The target is a DUF3958 domain-containing protein from Bacillaceae. Its binding site runs along helices, where aromatic and aliphatic side chains lie among charged and polar ones.

Target sequence: MSQDIEKQINQLNEKLRSLSEEQSQNQHAIQKQEQTEADFYEWKGQSYRLFDRILETWHNDRELGQFFHNLRQDAQQMERKLTHELEDQKEMLLKEKQNLSNLENDLYHQRQKLAQEVKS

The starting design was a 70-residue minibinder with three helices: SLPEEAEKIAKALEKQIAKTKNPDAKRFAEIFLKIMKKLATIGVEMESLQVIKDVKPLGQELLDVVDEIQ

In silico complex, binder last:
């Protein structure tokens, strides 16, 4: 009986160590996501200026002007889709962070309960 | 989907590049084509975060081209 409880505590300690590694990886992924979002947001502002300047350069060329107008519309649609994908990925990472925190709390409570049983 | 849309834009760019005589417009379109080809790899070869990281310097190349045209 006591050896079985000690084995369970050791198994919980191993799970907590593995969980800590997952939490570290999750936090690193969130930081990487946030840096990528900042880079993308900066690029979005530059993209507006980019297309405004390129359309001004060829506004007198009917064929190229129309081509770059259509390209800007396509780029804006791609921008919106990529924004949505980045938002979904961040939501998944934040949900994972919460799930890992909940599991950590559960494992701490299980270990505390088993530690009380050994002392009893 | 984003990769399918990127492929569609890439094909349109290839056609325009083939018939464009203006060298600055061609340069711009070729760099934009590289960006679209990278976006087309999302979910097949590379993760979207890595692709965005890879296209950032190509976006800077586009800005450099526009600055030179000025």
């Amino acid at each position: 009986m006591s050896q079985d409880i000690e084995k369970q505590i050791n198994q919980l300690n191993e799970k907590l160590r593995s969980l800590s590694e997952e939490q570290s990886q999750n936090q690193h992924a969130i930081q990487k996501q946030e840096q990528t979002e900042a880079d993308f947001y900066e690029w979005k502002g530059q993209s507006y200026r980019l297309f405004d300047r390129i359309l001004e350069t060829w506004h007198n060329d009917r064929e190229l002007g129309q081509f770059f107008h259509n390209l800007r519309q396509d780029a804006q649609q791609m921008e919106r889709k990529l924004t949505h994908e980045l938002e979904d990925q961040k939501e998944m990472l934040l949900k994972e962070k919460q799930n890992l925190s909940n599991l950590e709390n559960d494992l701490y409570h299980q270990r505390q309960k088993l530690a009380q049983e050994v002392k009893s | 989907s984003l990769p399918e849309e990127a492929e569609k834009i890439a094909k349109a760019l290839e056609k325009q590049i083939a018939k464009t005589k203006n060298p600055d417009a061609k340069r711009f379109a070729e760099i934009f084509l590289k960006i679209m080809k990278k976006l087309a790899t999302i979910g097949v070869e590379m993760e979207s975060l890595q692709v965005i990281k890879d296209v950032k310097p190509l976006g800077q190349e586009l800005l450099d081209v526009v600055d030179e045209i000025q």

All structures and binding outcomes here were computed, not measured. Each mutant was made from, and compared with, the best design so far, called the baseline.

The first mutant, L62D+I69L in helix 3, had a detrimental effect on predicted affinity. The binder's Leu62 had rested against target Leu50, and its Ile69 against target Trp58, but the mutant could not be placed reliably. A charge beside Leu50 is a plausible cause, though the replacements were not separated. Both were dropped.

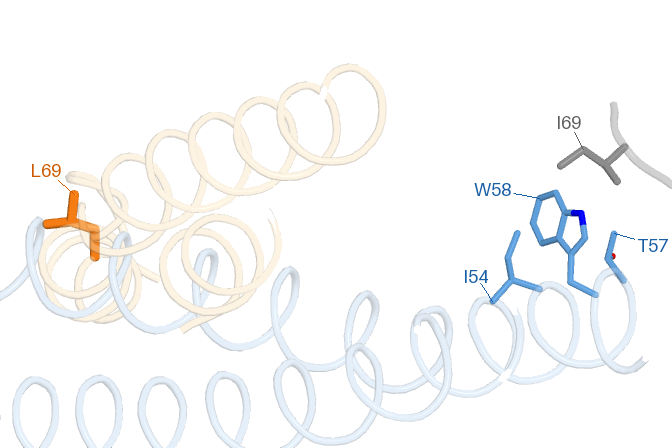
I69L laid onto the earlier pose, with the old side chain gray, the new one orange, and target Ile54, Thr57 and Trp58 blue. Each close-up shows one of several predicted models, with close polar atoms joined by dashes; the text counts only contacts that most of the models share.

Following G59T in helix 3, modelled affinity increased greatly. Glycine had only grazed target Trp43, whereas threonine hydrogen-bonded to it and packed against both it and target Gln46. A small side chain with a hydroxyl and a methyl group probably filled a gap at this partly polar spot. This became the baseline.

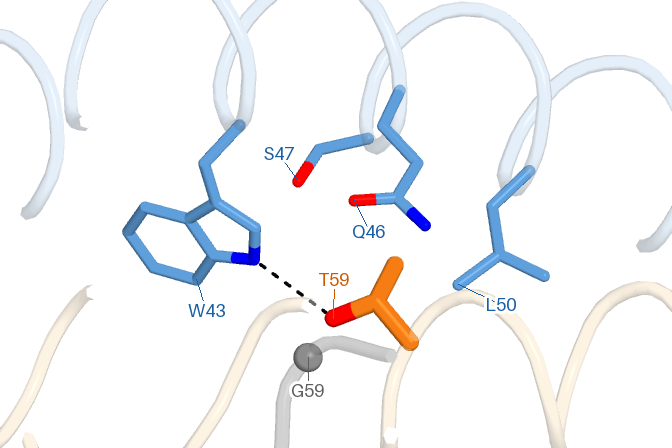
G59T beside target Trp43, Gln46, Ser47 and Leu50.

Set against that baseline, K56T in helix 3 was indistinguishable in predicted binding and was not kept. Threonine preserved a backbone hydrogen bond to target Gln46 but lost lysine's salt bridges to Asp39 and Glu42 and its packing against Trp43. Ion pairs compete with water, which may explain their small net worth.

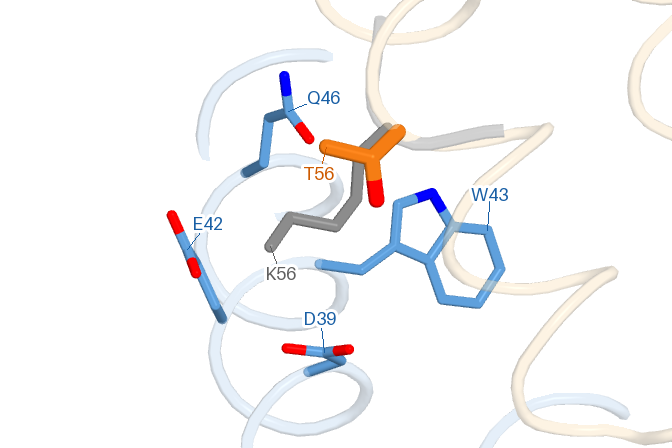
K56T with target Asp39, Glu42, Trp43 and Gln46.

M36L in helix 2 was expected to make binding neither stronger nor weaker. Methionine had touched target Met78, while leucine found no lasting partner, suggesting that this contact was dispensable. The binder retained Met36.

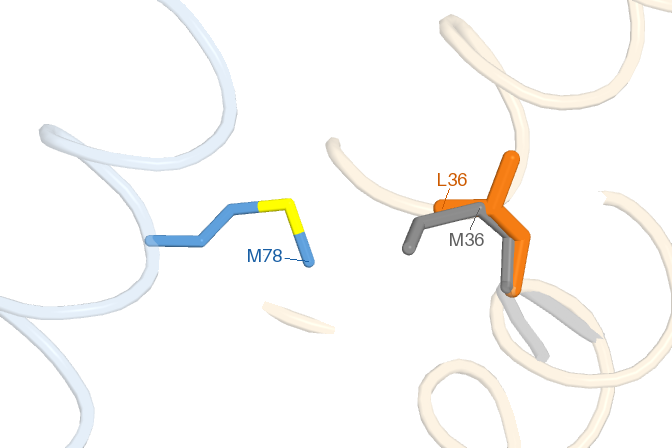
M36L near target Met78.

The F32Y+S48I mutant showed improved binding in the model. In helix 2, tyrosine kept phenylalanine's contacts with target Phe51 and Leu71. In helix 3, serine had hardly reached target Thr36, while isoleucine packed against Thr36, Leu82 and Leu86. This comparison could not assign credit to either replacement, and both entered the baseline.

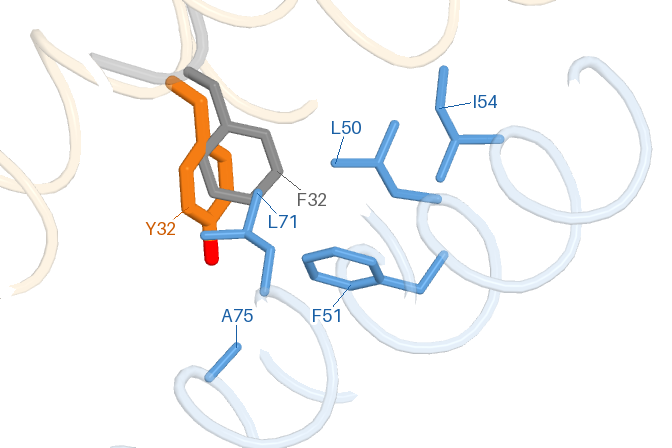
F32Y among target Leu50, Phe51, Ile54, Leu71 and Ala75.

The prediction for Y32V placed it below the baseline. Valine lost the ring's contact with target Phe51 and only brushed Leu71, which also lost touch with binder Leu13. It seemed too short for this hydrophobic patch, and tyrosine stayed.

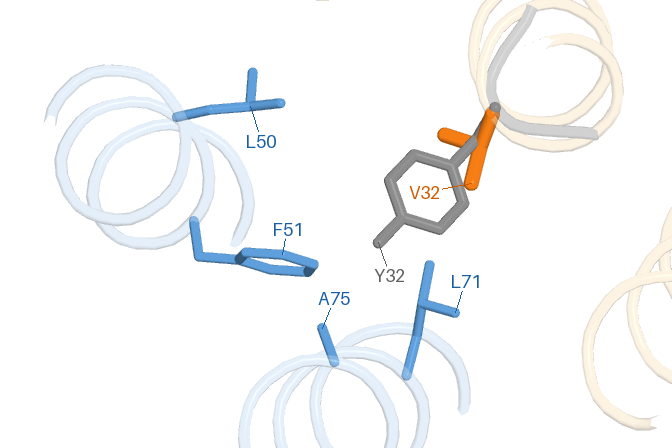
Y32V facing target Leu50, Phe51, Leu71 and Ala75.

The effect of L2V+F28V on computed affinity was beneficial. In helix 1, binder Val2 kept leucine's contacts with target Met78 and Leu82 and added Lys81. In helix 2, binder Val28 still met target Ile54 and Phe68 but traded Leu50 for Trp58, while binder Tyr32 picked up Leu50. Smaller side chains may have let the helices settle more snugly, though their separate contributions were unknown. Both were carried forward.

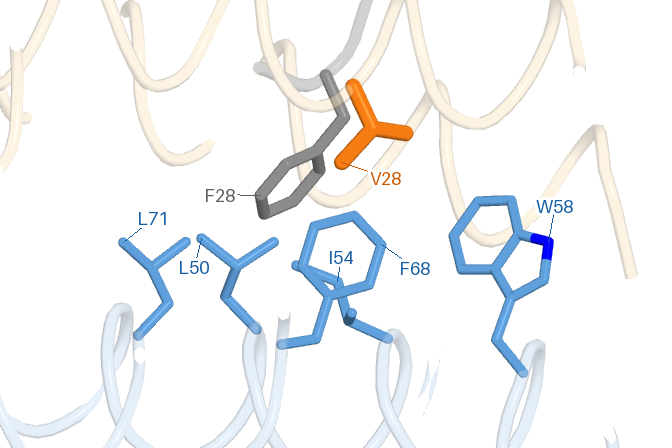
F28V among target Leu50, Ile54, Trp58, Phe68 and Leu71.

Predicted affinity decreased after Y32M+T59G, which was discarded. Methionine held on to target Phe51 and Leu71 and exchanged Leu50 for Phe68. Glycine gave up threonine's hydrogen bond to target Trp43 and most of its packing. Given the earlier G59T result, that reversal probably contributed to the decline.

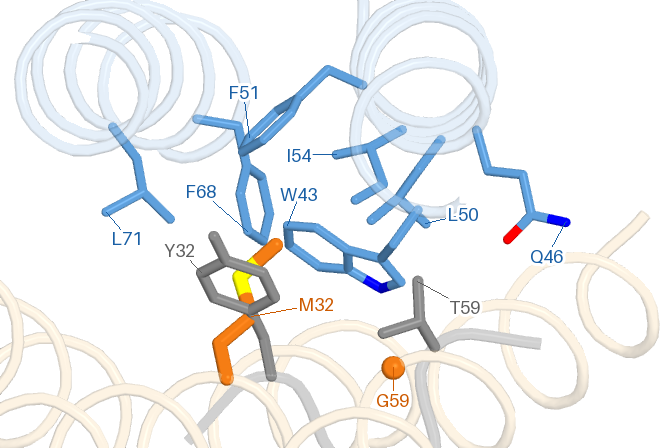
Y32M+T59G with target Trp43, Gln46, Leu50, Phe51, Phe68 and Leu71.

Compared with the baseline, V2A+Q16F in helix 1 had much the same modelled binding. Alanine lost target Met78 but made a backbone hydrogen bond to Glu85. Phenylalanine extended glutamine's contact with target Phe67 to Leu64 and Phe68, while binder Lys19 lost its salt bridge to target Glu63. Gains and losses may have cancelled, and neither replacement was kept.

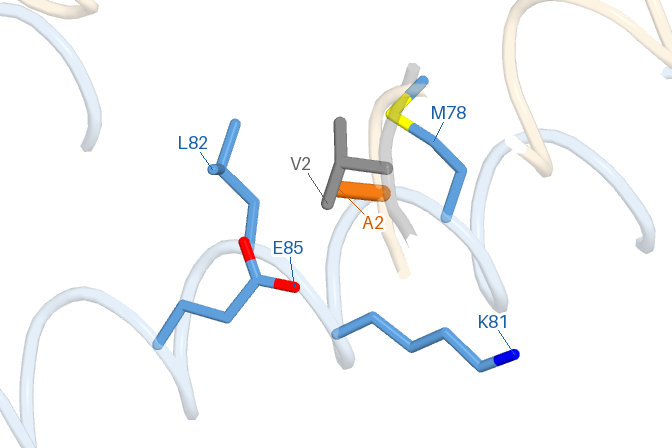
V2A beside target Met78, Lys81, Leu82 and Glu85.

The expected effect of I48V+L62F in helix 3 was weaker binding, so the baseline stood. Valine retained target Thr36 but no longer reached Leu82 or Leu86. Phenylalanine kept leucine's contact with target Leu50 and added Ile54, which binder Val66 stopped touching. The ring may have crowded its neighbours, but its effect was not isolated.

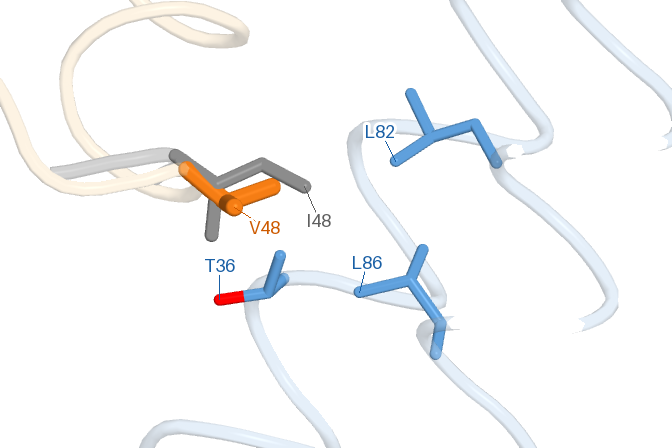
I48V facing target Thr36, Leu82 and Leu86.

The Y32V+Q70R mutant showed reduced binding in the prediction and was set aside. Valine again lost most of tyrosine's packing. At the binder's end, glutamine had hydrogen-bonded to target Thr57 and the backbone of Arg53. Arginine instead paired with target Glu56 while sitting near the like charge of Arg53. Since Y32V had been unfavorable alone, arginine's share was unclear.

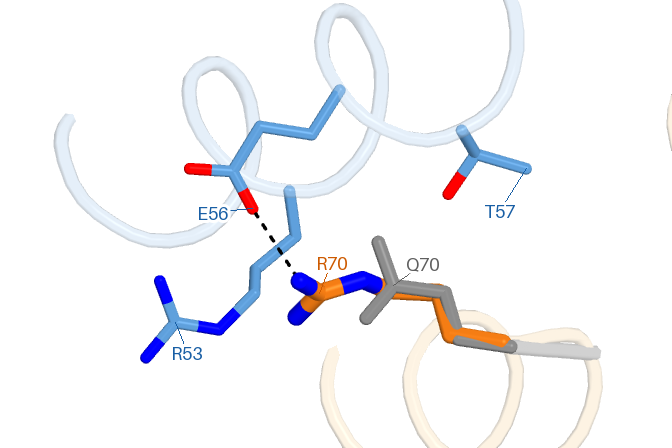
Q70R near target Arg53, Glu56 and Thr57.

Modelling K56T on this later baseline placed the two level. Lysine's salt bridges to target Asp39 and Glu42 disappeared, and threonine only skimmed Trp43 and Gln46. Binder Lys53 took up a bridge to Asp39, perhaps compensating. The binder kept Lys56.

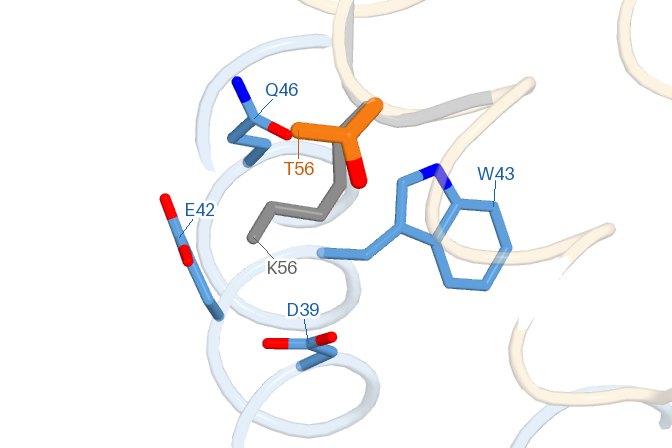
K56T alongside target Asp39, Glu42, Trp43 and Gln46.

No appreciable effect on affinity was expected from M46E+Q60E. Neither methionine nor glutamate at the binder's loop position 46 made a stable target contact. In helix 3, binder Glu60 turned a glancing contact with target Gln46 into a hydrogen bond, but binder Lys56 lost its backbone bond to the same residue. It looked like an even trade, and the pair was not adopted.

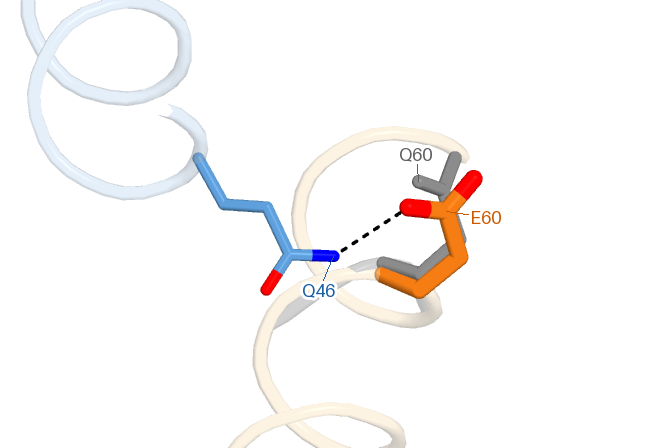
Q60E next to target Gln46.

Against the baseline, the predicted binding of L39A+L62D was far inferior. Binder Leu39 in helix 2 had packed against target Trp43 and Met78, and binder Leu62 against target Leu50. The mutant gave no trustworthy pose and was dropped. Trimming one leucine and replacing the other with a charge probably undermined the hydrophobic middle of the interface.

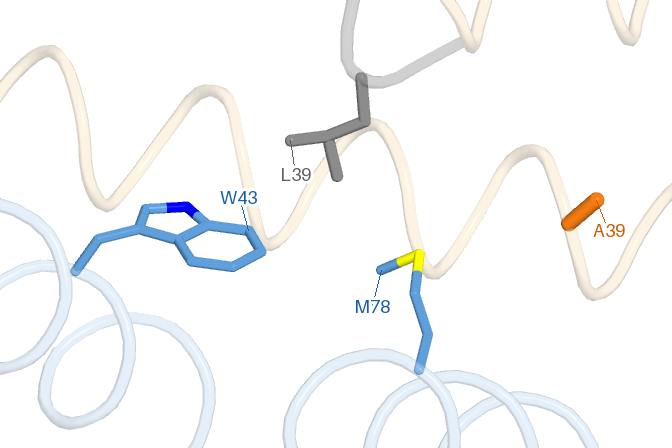
L39A laid onto the earlier pose, with target Trp43 and Met78.

The Q16I+L63Y mutant showed essentially unchanged binding in the model and was not retained. Isoleucine added target Leu64 to the existing Phe67 contact. In helix 3, tyrosine kept target Arg49 and Leu50, left Gln46 and hydrogen-bonded to Arg53. The contacts did not explain why these additions brought no benefit.

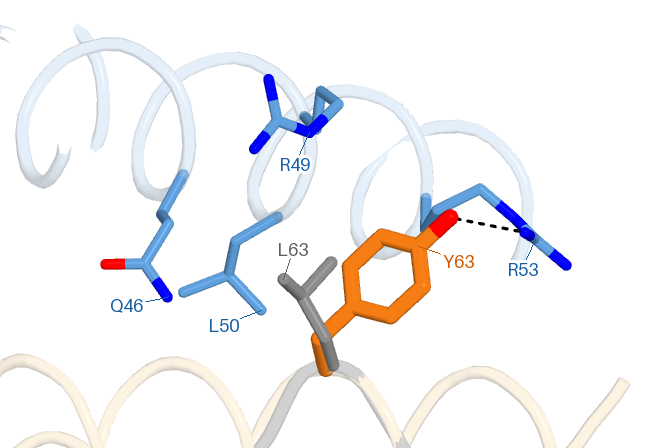
L63Y with target Gln46, Arg49, Leu50 and Arg53.

The calculation for I48S put it level with the baseline, which kept isoleucine. Serine lost the packing against target Thr36, Leu82 and Leu86, although binder Met46 reached target Gln89 and Leu93, possibly making up for it. This hinted that tyrosine mattered more in F32Y+S48I, and phenylalanine in I48V+L62F.

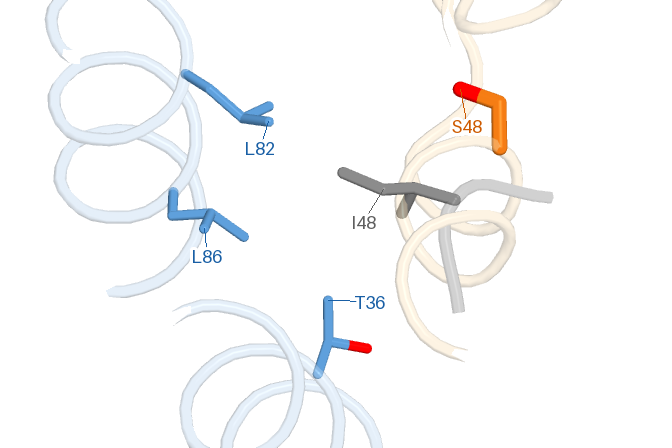
I48S beside target Thr36, Leu82 and Leu86.

The effect of I52L+T59Y in helix 3 on predicted affinity was detrimental. Leucine kept target Asp39 and Phe40 and added Trp43, while tyrosine preserved threonine's contacts and also reached target Ser47 and Leu50. However, binder Leu39 and Val55 lost Trp43, and binder Lys56 lost its bridge to Asp39. The new side chains may together have displaced useful neighbours, and neither was kept.

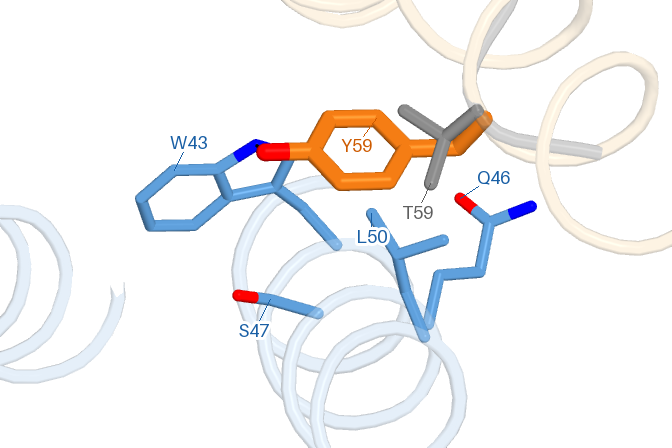
T59Y among target Trp43, Gln46, Ser47 and Leu50.

The best design overall carried L2V+F28V+F32Y+S48I+G59T. It had a confidently modelled interface and was predicted to bind far better than the start.

Final sequence: SVPEEAEKIAKALEKQIAKTKNPDAKRVAEIYLKIMKKLATIGVEMEILQVIKDVKPLTQELLDVVDEIQ

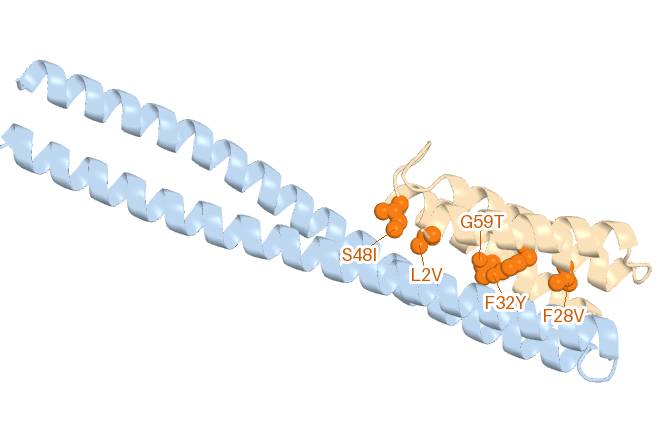
The final complex, with the target pale blue, the binder pale orange and the side chains that differ from the start as orange spheres.

The predictions favored a binder that covers the target's hydrophobic surface without crowding it. The clearest preferences were threonine at binder position 59, hydrogen-bonding to target Trp43, and an aromatic ring at 32, probably best as tyrosine, against target Leu50, Phe51 and Leu71. Paired replacements also supported compact valines at binder positions 2 and 28 and leucines at 39 and 62. Positions 36, 48 and 56 tolerated change, and extra contacts from 16, 60 and 63 brought no net gain in the combinations tried. The predictions argued against shrinking 32 to valine or 59 to glycine and, less certainly, against a charge at 62 or bulky rings at 59 and 62.